# Design review of a minibinder against an Oceanobacillus RNA polymerase sigma factor

The starting design was a 63-residue minibinder that lay against an Oceanobacillus RNA polymerase sigma factor mainly through its second helix.

Target: MELAERIRQQNEEAYIETMQLYGEYLTRTAFLLLKDYQLSQEIVQDTFLNAFQKIHQLENPDRLKAWLTTILLNHCRSIMRKAALKNVFPSSNDKLENSIDSNPTPEDNILGTERNLVLAHAIQQLPYKYREVIILYYYNDLAIAEISHLTKIKESTIKSRLKRGRNSLKGVLTSTGNGGGIG

Starting binder: HRRSSFSAFLIEASRAIKAEISRLMIPLLAGGADNEEEEDRLIRQLIKAYRILDALEAALARQ

Here is the predicted structure of the unmutated complex.
């Protein structure tokens, strides 16, 4: 029986299997977008809860990962929109602190190395719309057509954002001095 | 002794990956925007290398 069908039957083992299969992927995606590990864990939990309650909307079981990714992205965009509107980041629940400001965060130290954070830091300095497509394309290995389907953004726009994102990423990587310090 | 040997292996692997990252950065920054296919390939390899480095350094931290 397909995992999605077992979820429709409220099978607790299927919930656990789904979280084990996709939890790390969703958490990494959220962290790269939001820079806040605790908030990312909360959003991933909300993503699974929303998905399990709305599983009847998923017509093709083979699209469960893409569907979960869409739900996650909607939550992330909602948080980023609210933070931008108020120009204040929440500090306790759904809020973002100055993690968007590219300042180092405690989550950077939780990962255990500053060198591992060079690329994550560089990506997190990009405007959100470039950051999103860079992560989906390069970290999550989605084809442009797949990104278009799950984001509802035209492929030509995704290609343009990837080009601009690559240029911005190169600029950030050059300015960090890590190119000279890596060798 | 074994932990020391494993840590030494992780350190050397980390150095090799850092060297690969440095090698990838040169053509990426010099190649310009006109060759999107080459930029795409280089950035993909660069991200893979950083993900490997992340795993190696996490393993070192557990030592």
């Amino acid at each position: 029986m397909e995992l999605a069908e077992r979820i429709r039957q409220q099978n607790e083992e299927a919930y656990i299997e789904t979280m084990q299969l996709y939890g790390e992927y969703l958490t990494r995606t959220a962290f790269l977008l939001l820079k806040d590990y605790q908030l990312s864990q909360e959003i991933v939990q909300d993503t699974f809860l929303n998905a399990f309650q709305k599983i009847h909307q998923l017509e093709n079981p083979d699209r469960l990962k893409a569907w979960l990714t869409t739900i996650l992205l909607n939550h992330c965009r909602s948080i980023m929109r609210k933070a931008a509107l108020k120009n204040v980041f929440p500090s306790s629940n759904d809020k973002l602190e100055n993690s968007i400001d590219s300042n180092p965060t405690p989550e950077d130290n939780i990962l255990g190395t500053e060198r591992n954070l060079v690329l994550a830091h560089a990506i997190q300095q990009l405007p959100y719309k470039y950051r999103e497509v860079i992560i989906l394309y390069y970290y999550n290995d989605l084809a442009i057509a797949e990104i278009s389907h799950l984001t509802k953004i035209k492929e030509s726009t995704i290609k343009s954002r990837l080009k601009r994102g690559r240029n911005s990423l190169k600029g950030v990587l050059t300015s960090t001095g890590n190119g000279g310090g890596i060798g | 002794h074994r932990r020391s040997s494993f840590s030494a292996f992780l350190i050397e692997a980390s150095r090799a990956i850092k060297a690969e990252i440095s090698r990838l950065m040169i053509p990426l920054l010099a190649g310009g925007a006109d060759n999107e296919e080459e930029e795409d390939r280089l950035i993909r390899q660069l991200i893979k290398a950083y993900r490997i480095l992340d795993a190696l350094e996490a393993a070192l931290a557990r030592q």

On helix 2, E36 and E39 paired with the target's basic patch (K163, R166, K170), while D40, I43, R44, I47 and R51 gathered around target tyrosines Y137 to Y139. Helix 1 added nonpolar contacts from I21, M25 and L28. The structures and the effect of each swap were predicted by computation, not measured. Each variant was compared with the baseline, the best design up to that point.

1. The binder with D40L was predicted to underperform the starting baseline. D40 had hydrogen-bonded to target Y137 and Y138, which a leucine side chain cannot do. That loss may explain the result, though the variant could not be placed reliably.

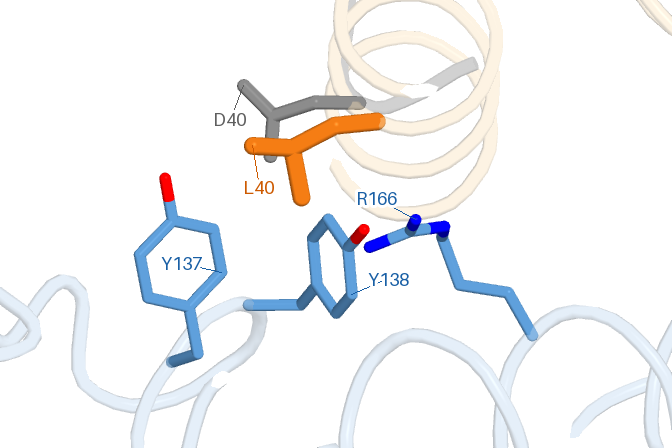
D40L, with the old side chain gray, the new one orange, and target Y137, Y138 and R166 blue. In every panel, a dashed line is a polar contact in that particular model; the description keeps to bonds found in a majority of the models.

2. With E36R, E39Q, D40A and E57K engineered in, the binder was a looser predicted partner, with an uncertain position. Three swaps removed acids that had engaged the target's basic patch and tyrosines, a plausible cost, while E57 had rested against target N116. No single swap could be blamed.

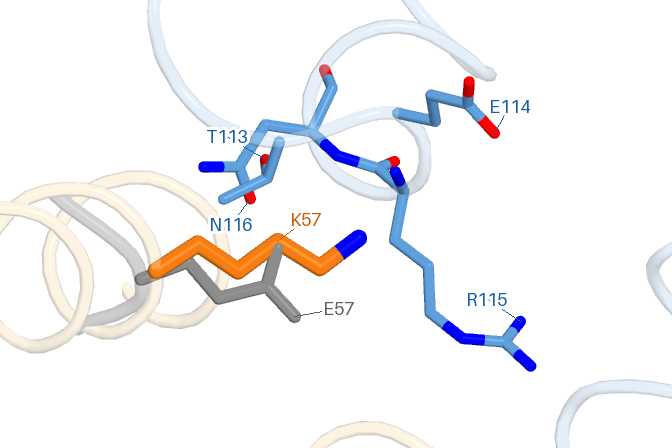
E57K, overlaid on the earlier pose, near target T113, E114, R115 and N116.

3. Owing to I47F, the modelled complex strengthened, and the swap was kept. Isoleucine had touched target L119, Y138 and Y139. Phenylalanine retained the tyrosines and reached target I123 and I134, apparently filling a hydrophobic pocket better. The binder also shifted, relieving a close approach between its R51 and the like-charged target R28.

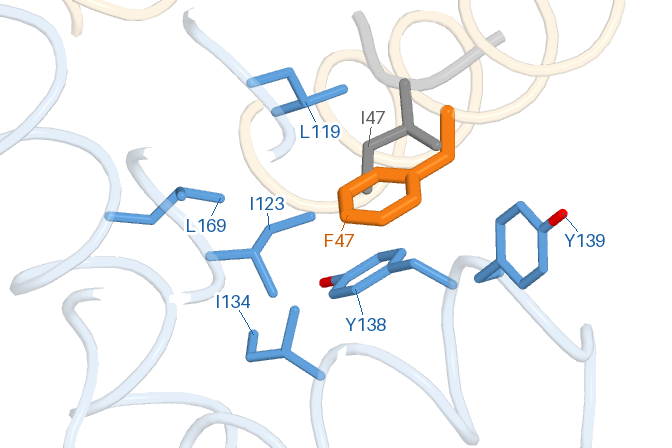
I47F among target L119, I123, I134, Y138, Y139 and L169.

4. The binder with I21V, E39G, Y50W and E57R fell below the baseline in prediction. Glycine gave up a salt bridge to target K170, and R57 brought positive charge near target R28. These costs may have outweighed tryptophan's wider reach, to target L32, A120 and I123. Position 21 had no stable contact either way.

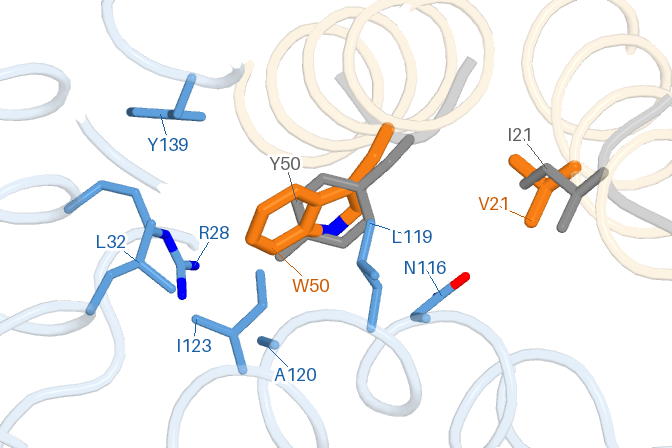
Y50W and I21V, with target L32, L119, A120, I123 and Y139.

5. With Y50N built in, the binder was an essentially unchanged partner in prediction. Tyrosine had lain against target N116, L119 and Y139, whereas asparagine touched only L119, suggesting that the ring brought little net benefit.

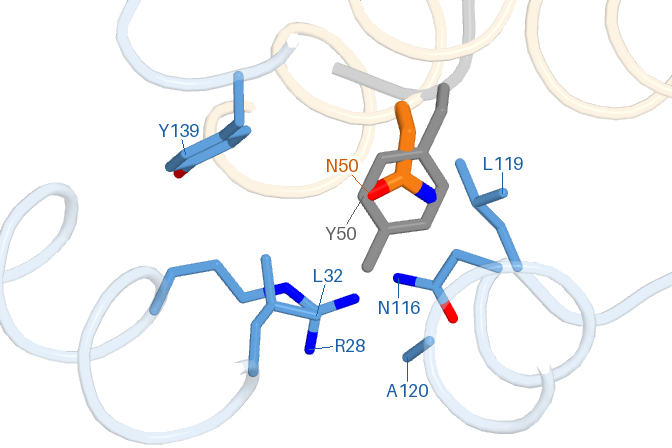
Y50N near target N116, L119 and Y139.

6. After I11M, the modelled complex held about as before. Neither side chain at this helix 1 position made lasting contact with the target.

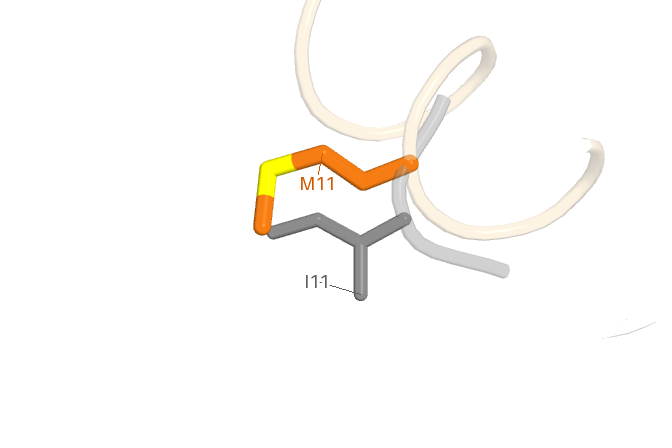
I11M, with no target residue close enough to draw.

7. The binder with M25V was predicted to roughly match the baseline. The shorter valine lost methionine's contact with target L173, which therefore seemed dispensable.

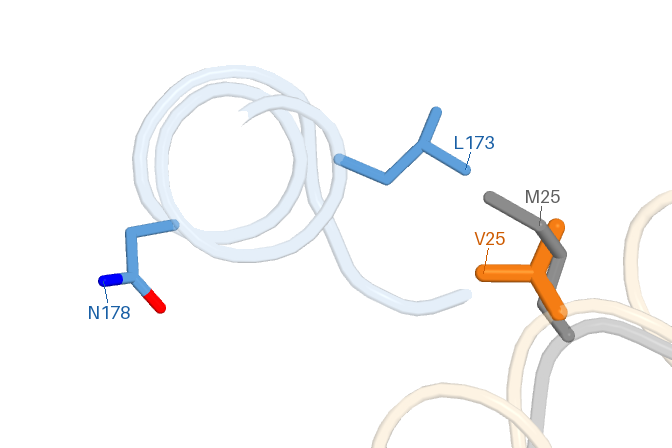
M25V near target L173 and N178.

8. With I11M, R44K, D54H and A58D engineered in, the binder became a tighter predicted partner, and all four were carried forward. H54 traded a salt bridge with target R28 for hydrogen bonds and packing with R28 and Y139. In the shifted pose, binder D58 and E57 both paired with R28, although D58 also neared the acidic target E24. K44 kept the hydrogen bond to target Y137 but lost the salt bridge to target D141, and M11 remained off the interface. The network around R28 plausibly helped, but the gain could not be assigned to one swap.

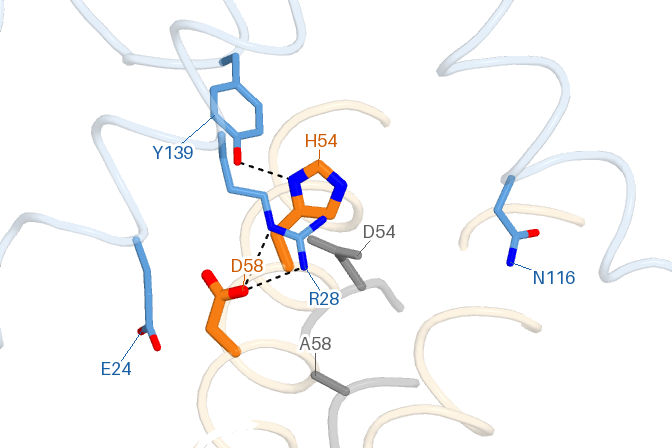
D54H and A58D with target E24, R28, N116 and Y139.

9. Owing to E39D, D40N, L46E and R51Q, the modelled complex weakened. Positions 39 and 40 lost their salt bridges to target R166, E46 left target L119, and Q51 bonded to the backbone of target Y139 but no longer Y138. New hydrogen bonds to target R115 and K170 evidently did not compensate.

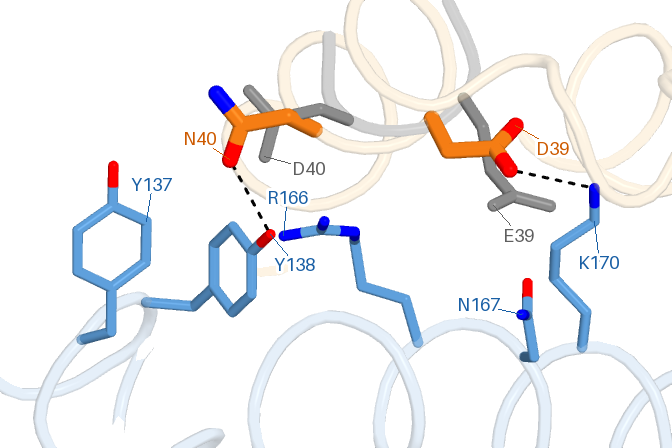
D40N and E39D near target Y138, R166 and K170.

10. The binder with H54N came out about level with the baseline in prediction. Asparagine still touched target R28, but the hydrogen bonds to R28 and target Y139 disappeared, as did binder E57's salt bridge. The contacts did not explain why this cost so little.

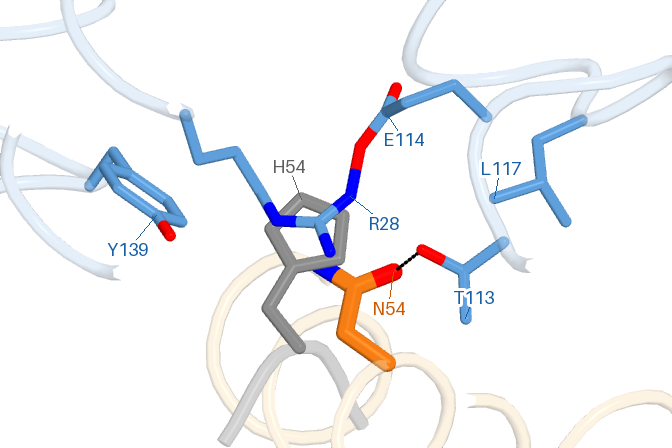
H54N near target R28, E114 and Y139.

11. With L46N introduced, the binder was expected to hold the target much as before. Asparagine maintained the contact with target L119, so a hydrophobic side chain seemed optional here. Target K170 lost its salt bridge to binder E39 but gained a backbone hydrogen bond to binder G31.

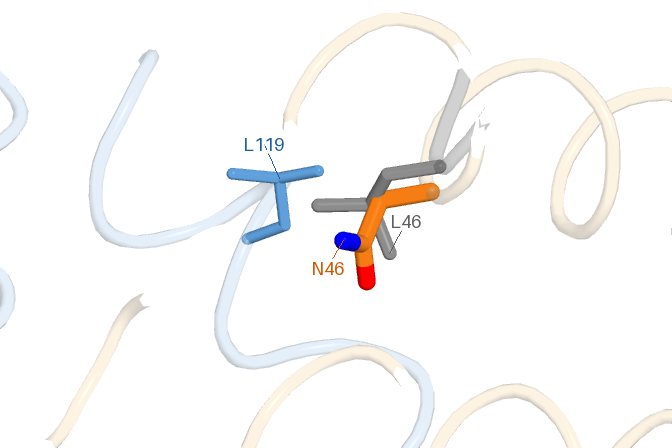
L46N beside target L119.

12. Owing to R51W, the modelled complex weakened sharply. Arginine had hydrogen-bonded to the backbone of target Y138 and Y139, whereas tryptophan merely leaned on Y139. That tyrosine also lost its packing with binder Y50 and its hydrogen bond to H54. The bulky ring probably both removed an anchor and disturbed its neighbours.

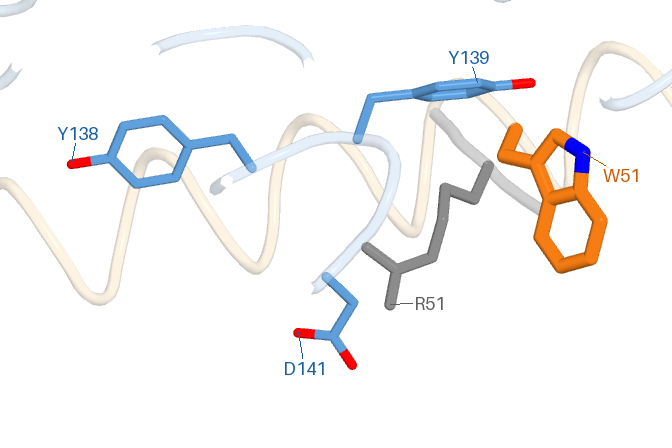
R51W beside target Y138, Y139 and D141.

13. The binder with L29I, F47I, H54E and E57D was predicted to fall far below the baseline. I47 no longer reached target I123, I134 or L169, undoing a swap that had helped alone, so it probably contributed. The pose also moved: E54 paired with target R28 but left Y139, D57 lost the salt bridge to R28, and I29 exchanged target L173 for I182.

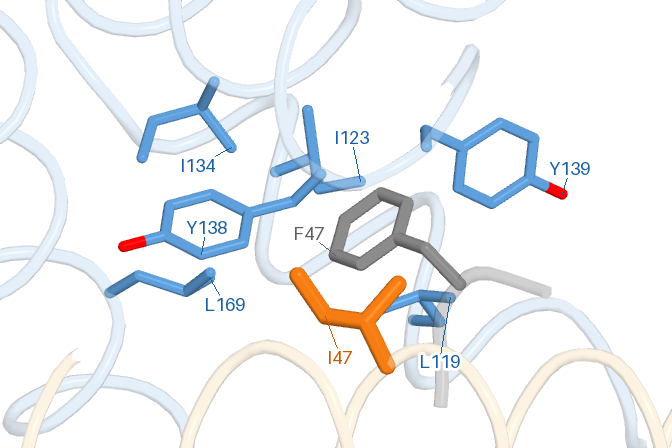
F47I among target L119, I123, I134, Y138, Y139 and L169.

14. With Y50L engineered in, the binder became a far tighter predicted partner and the new baseline. Leucine kept target L119 and Y139 and let go of A120. Elsewhere, binder L29 gained target K170, and H54 lost its hydrogen bond to target R28. A compact nonpolar side chain may fit here better than bulky tyrosine or polar asparagine, though the contacts alone did not account for so large a gain.

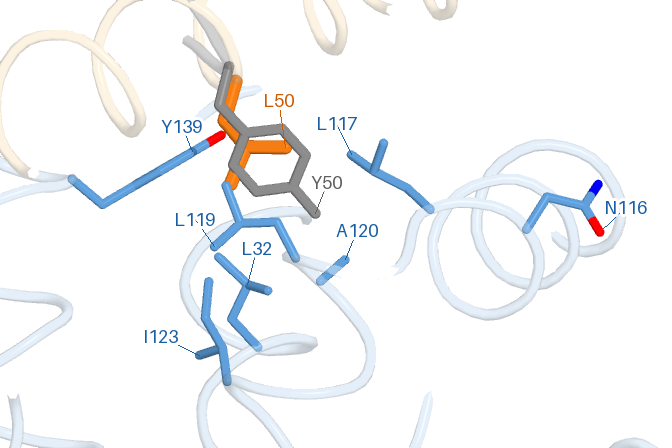
Y50L near target L119, A120 and Y139.

15. After I43V, the modelled complex stayed about as stable. Valine preserved the packing against target Y138 and R166, so isoleucine's extra carbon appeared unnecessary.

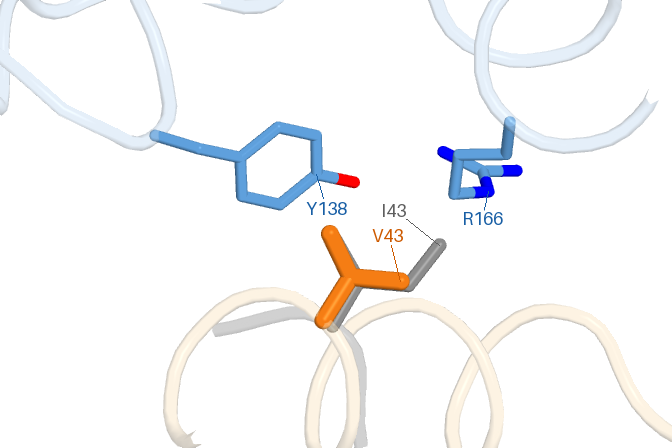
I43V beside target Y138 and R166.

16. The binder with D58R was predicted to underperform the baseline by a wide margin. Although it ended the like-charge approach to target E24, it broke the salt bridge with target R28, and binder R62 lost its own with E24. Those pairings seemed to matter more than the repulsion relieved.

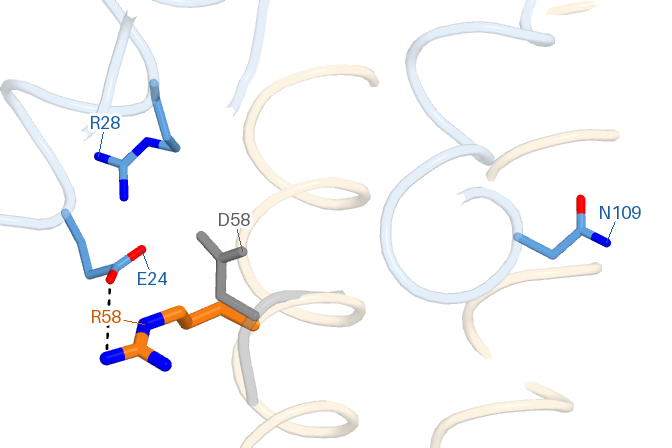
D58R near target E24, R28 and N109.

17. With L29V built in, the binder remained a comparable partner in prediction. Valine stayed against target L173 and exchanged target K170 for T174, apparently an even trade.

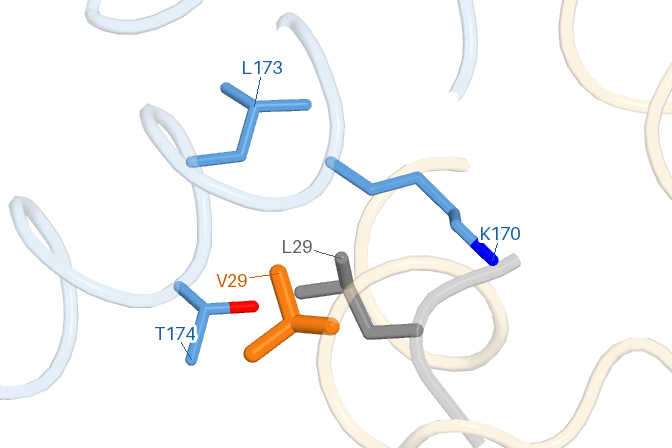
L29V near target K170, L173 and T174.

18. Owing to L28V, L29V, E36F and L50S, the modelled complex weakened greatly. S50 only grazed target R28 and L119, F36 forfeited the salt bridge to target K163, and V28 scarcely reached target K170. The binder shifted, and its H54 left target Y139. L29V had been neutral alone, which pointed toward the other swaps without separating them.

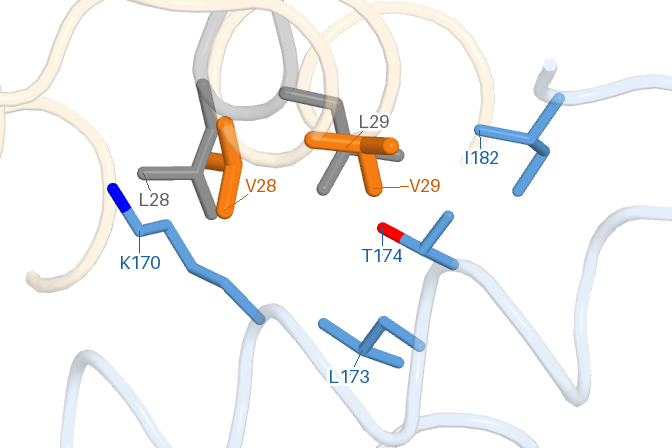
L29V and L28V near target K170, L173, T174 and I182.

The best design overall was variant 14, carrying I11M, R44K, I47F, Y50L, D54H and A58D. It was predicted to bind far better than the start, with a confidently modelled interface.

Final binder: HRRSSFSAFLMEASRAIKAEISRLMIPLLAGGADNEEEEDRLIKQLFKALRILHALEDALARQ

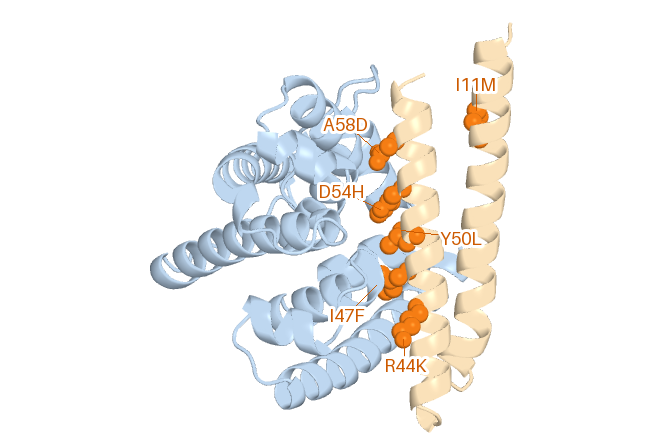
The final complex, with the target pale blue, the binder pale orange and side chains changed from the start as orange spheres.

The predictions favored a helix 2 with a hydrophobic centre and polar anchors on either side. The clearest gains came from phenylalanine at 47, reaching target I123, I134 and L169, and leucine at 50, against target L119 and Y139. Single swaps also supported aspartate at 40 for hydrogen bonding to target Y138, arginine at 51 for the backbone of target Y138 and Y139, and aspartate at 58 for target R28. Acids at 36 and 39, facing the basic patch, and at 57, facing R28, looked useful but were changed only in groups. Binder positions 11, 25, 29, 43, 46 and 54 tolerated the single swaps tried. The predictions disfavored shrinking 47 to isoleucine, replacing the polar anchors at 40 or 51 with hydrophobic side chains, and placing positive charge beside target R28.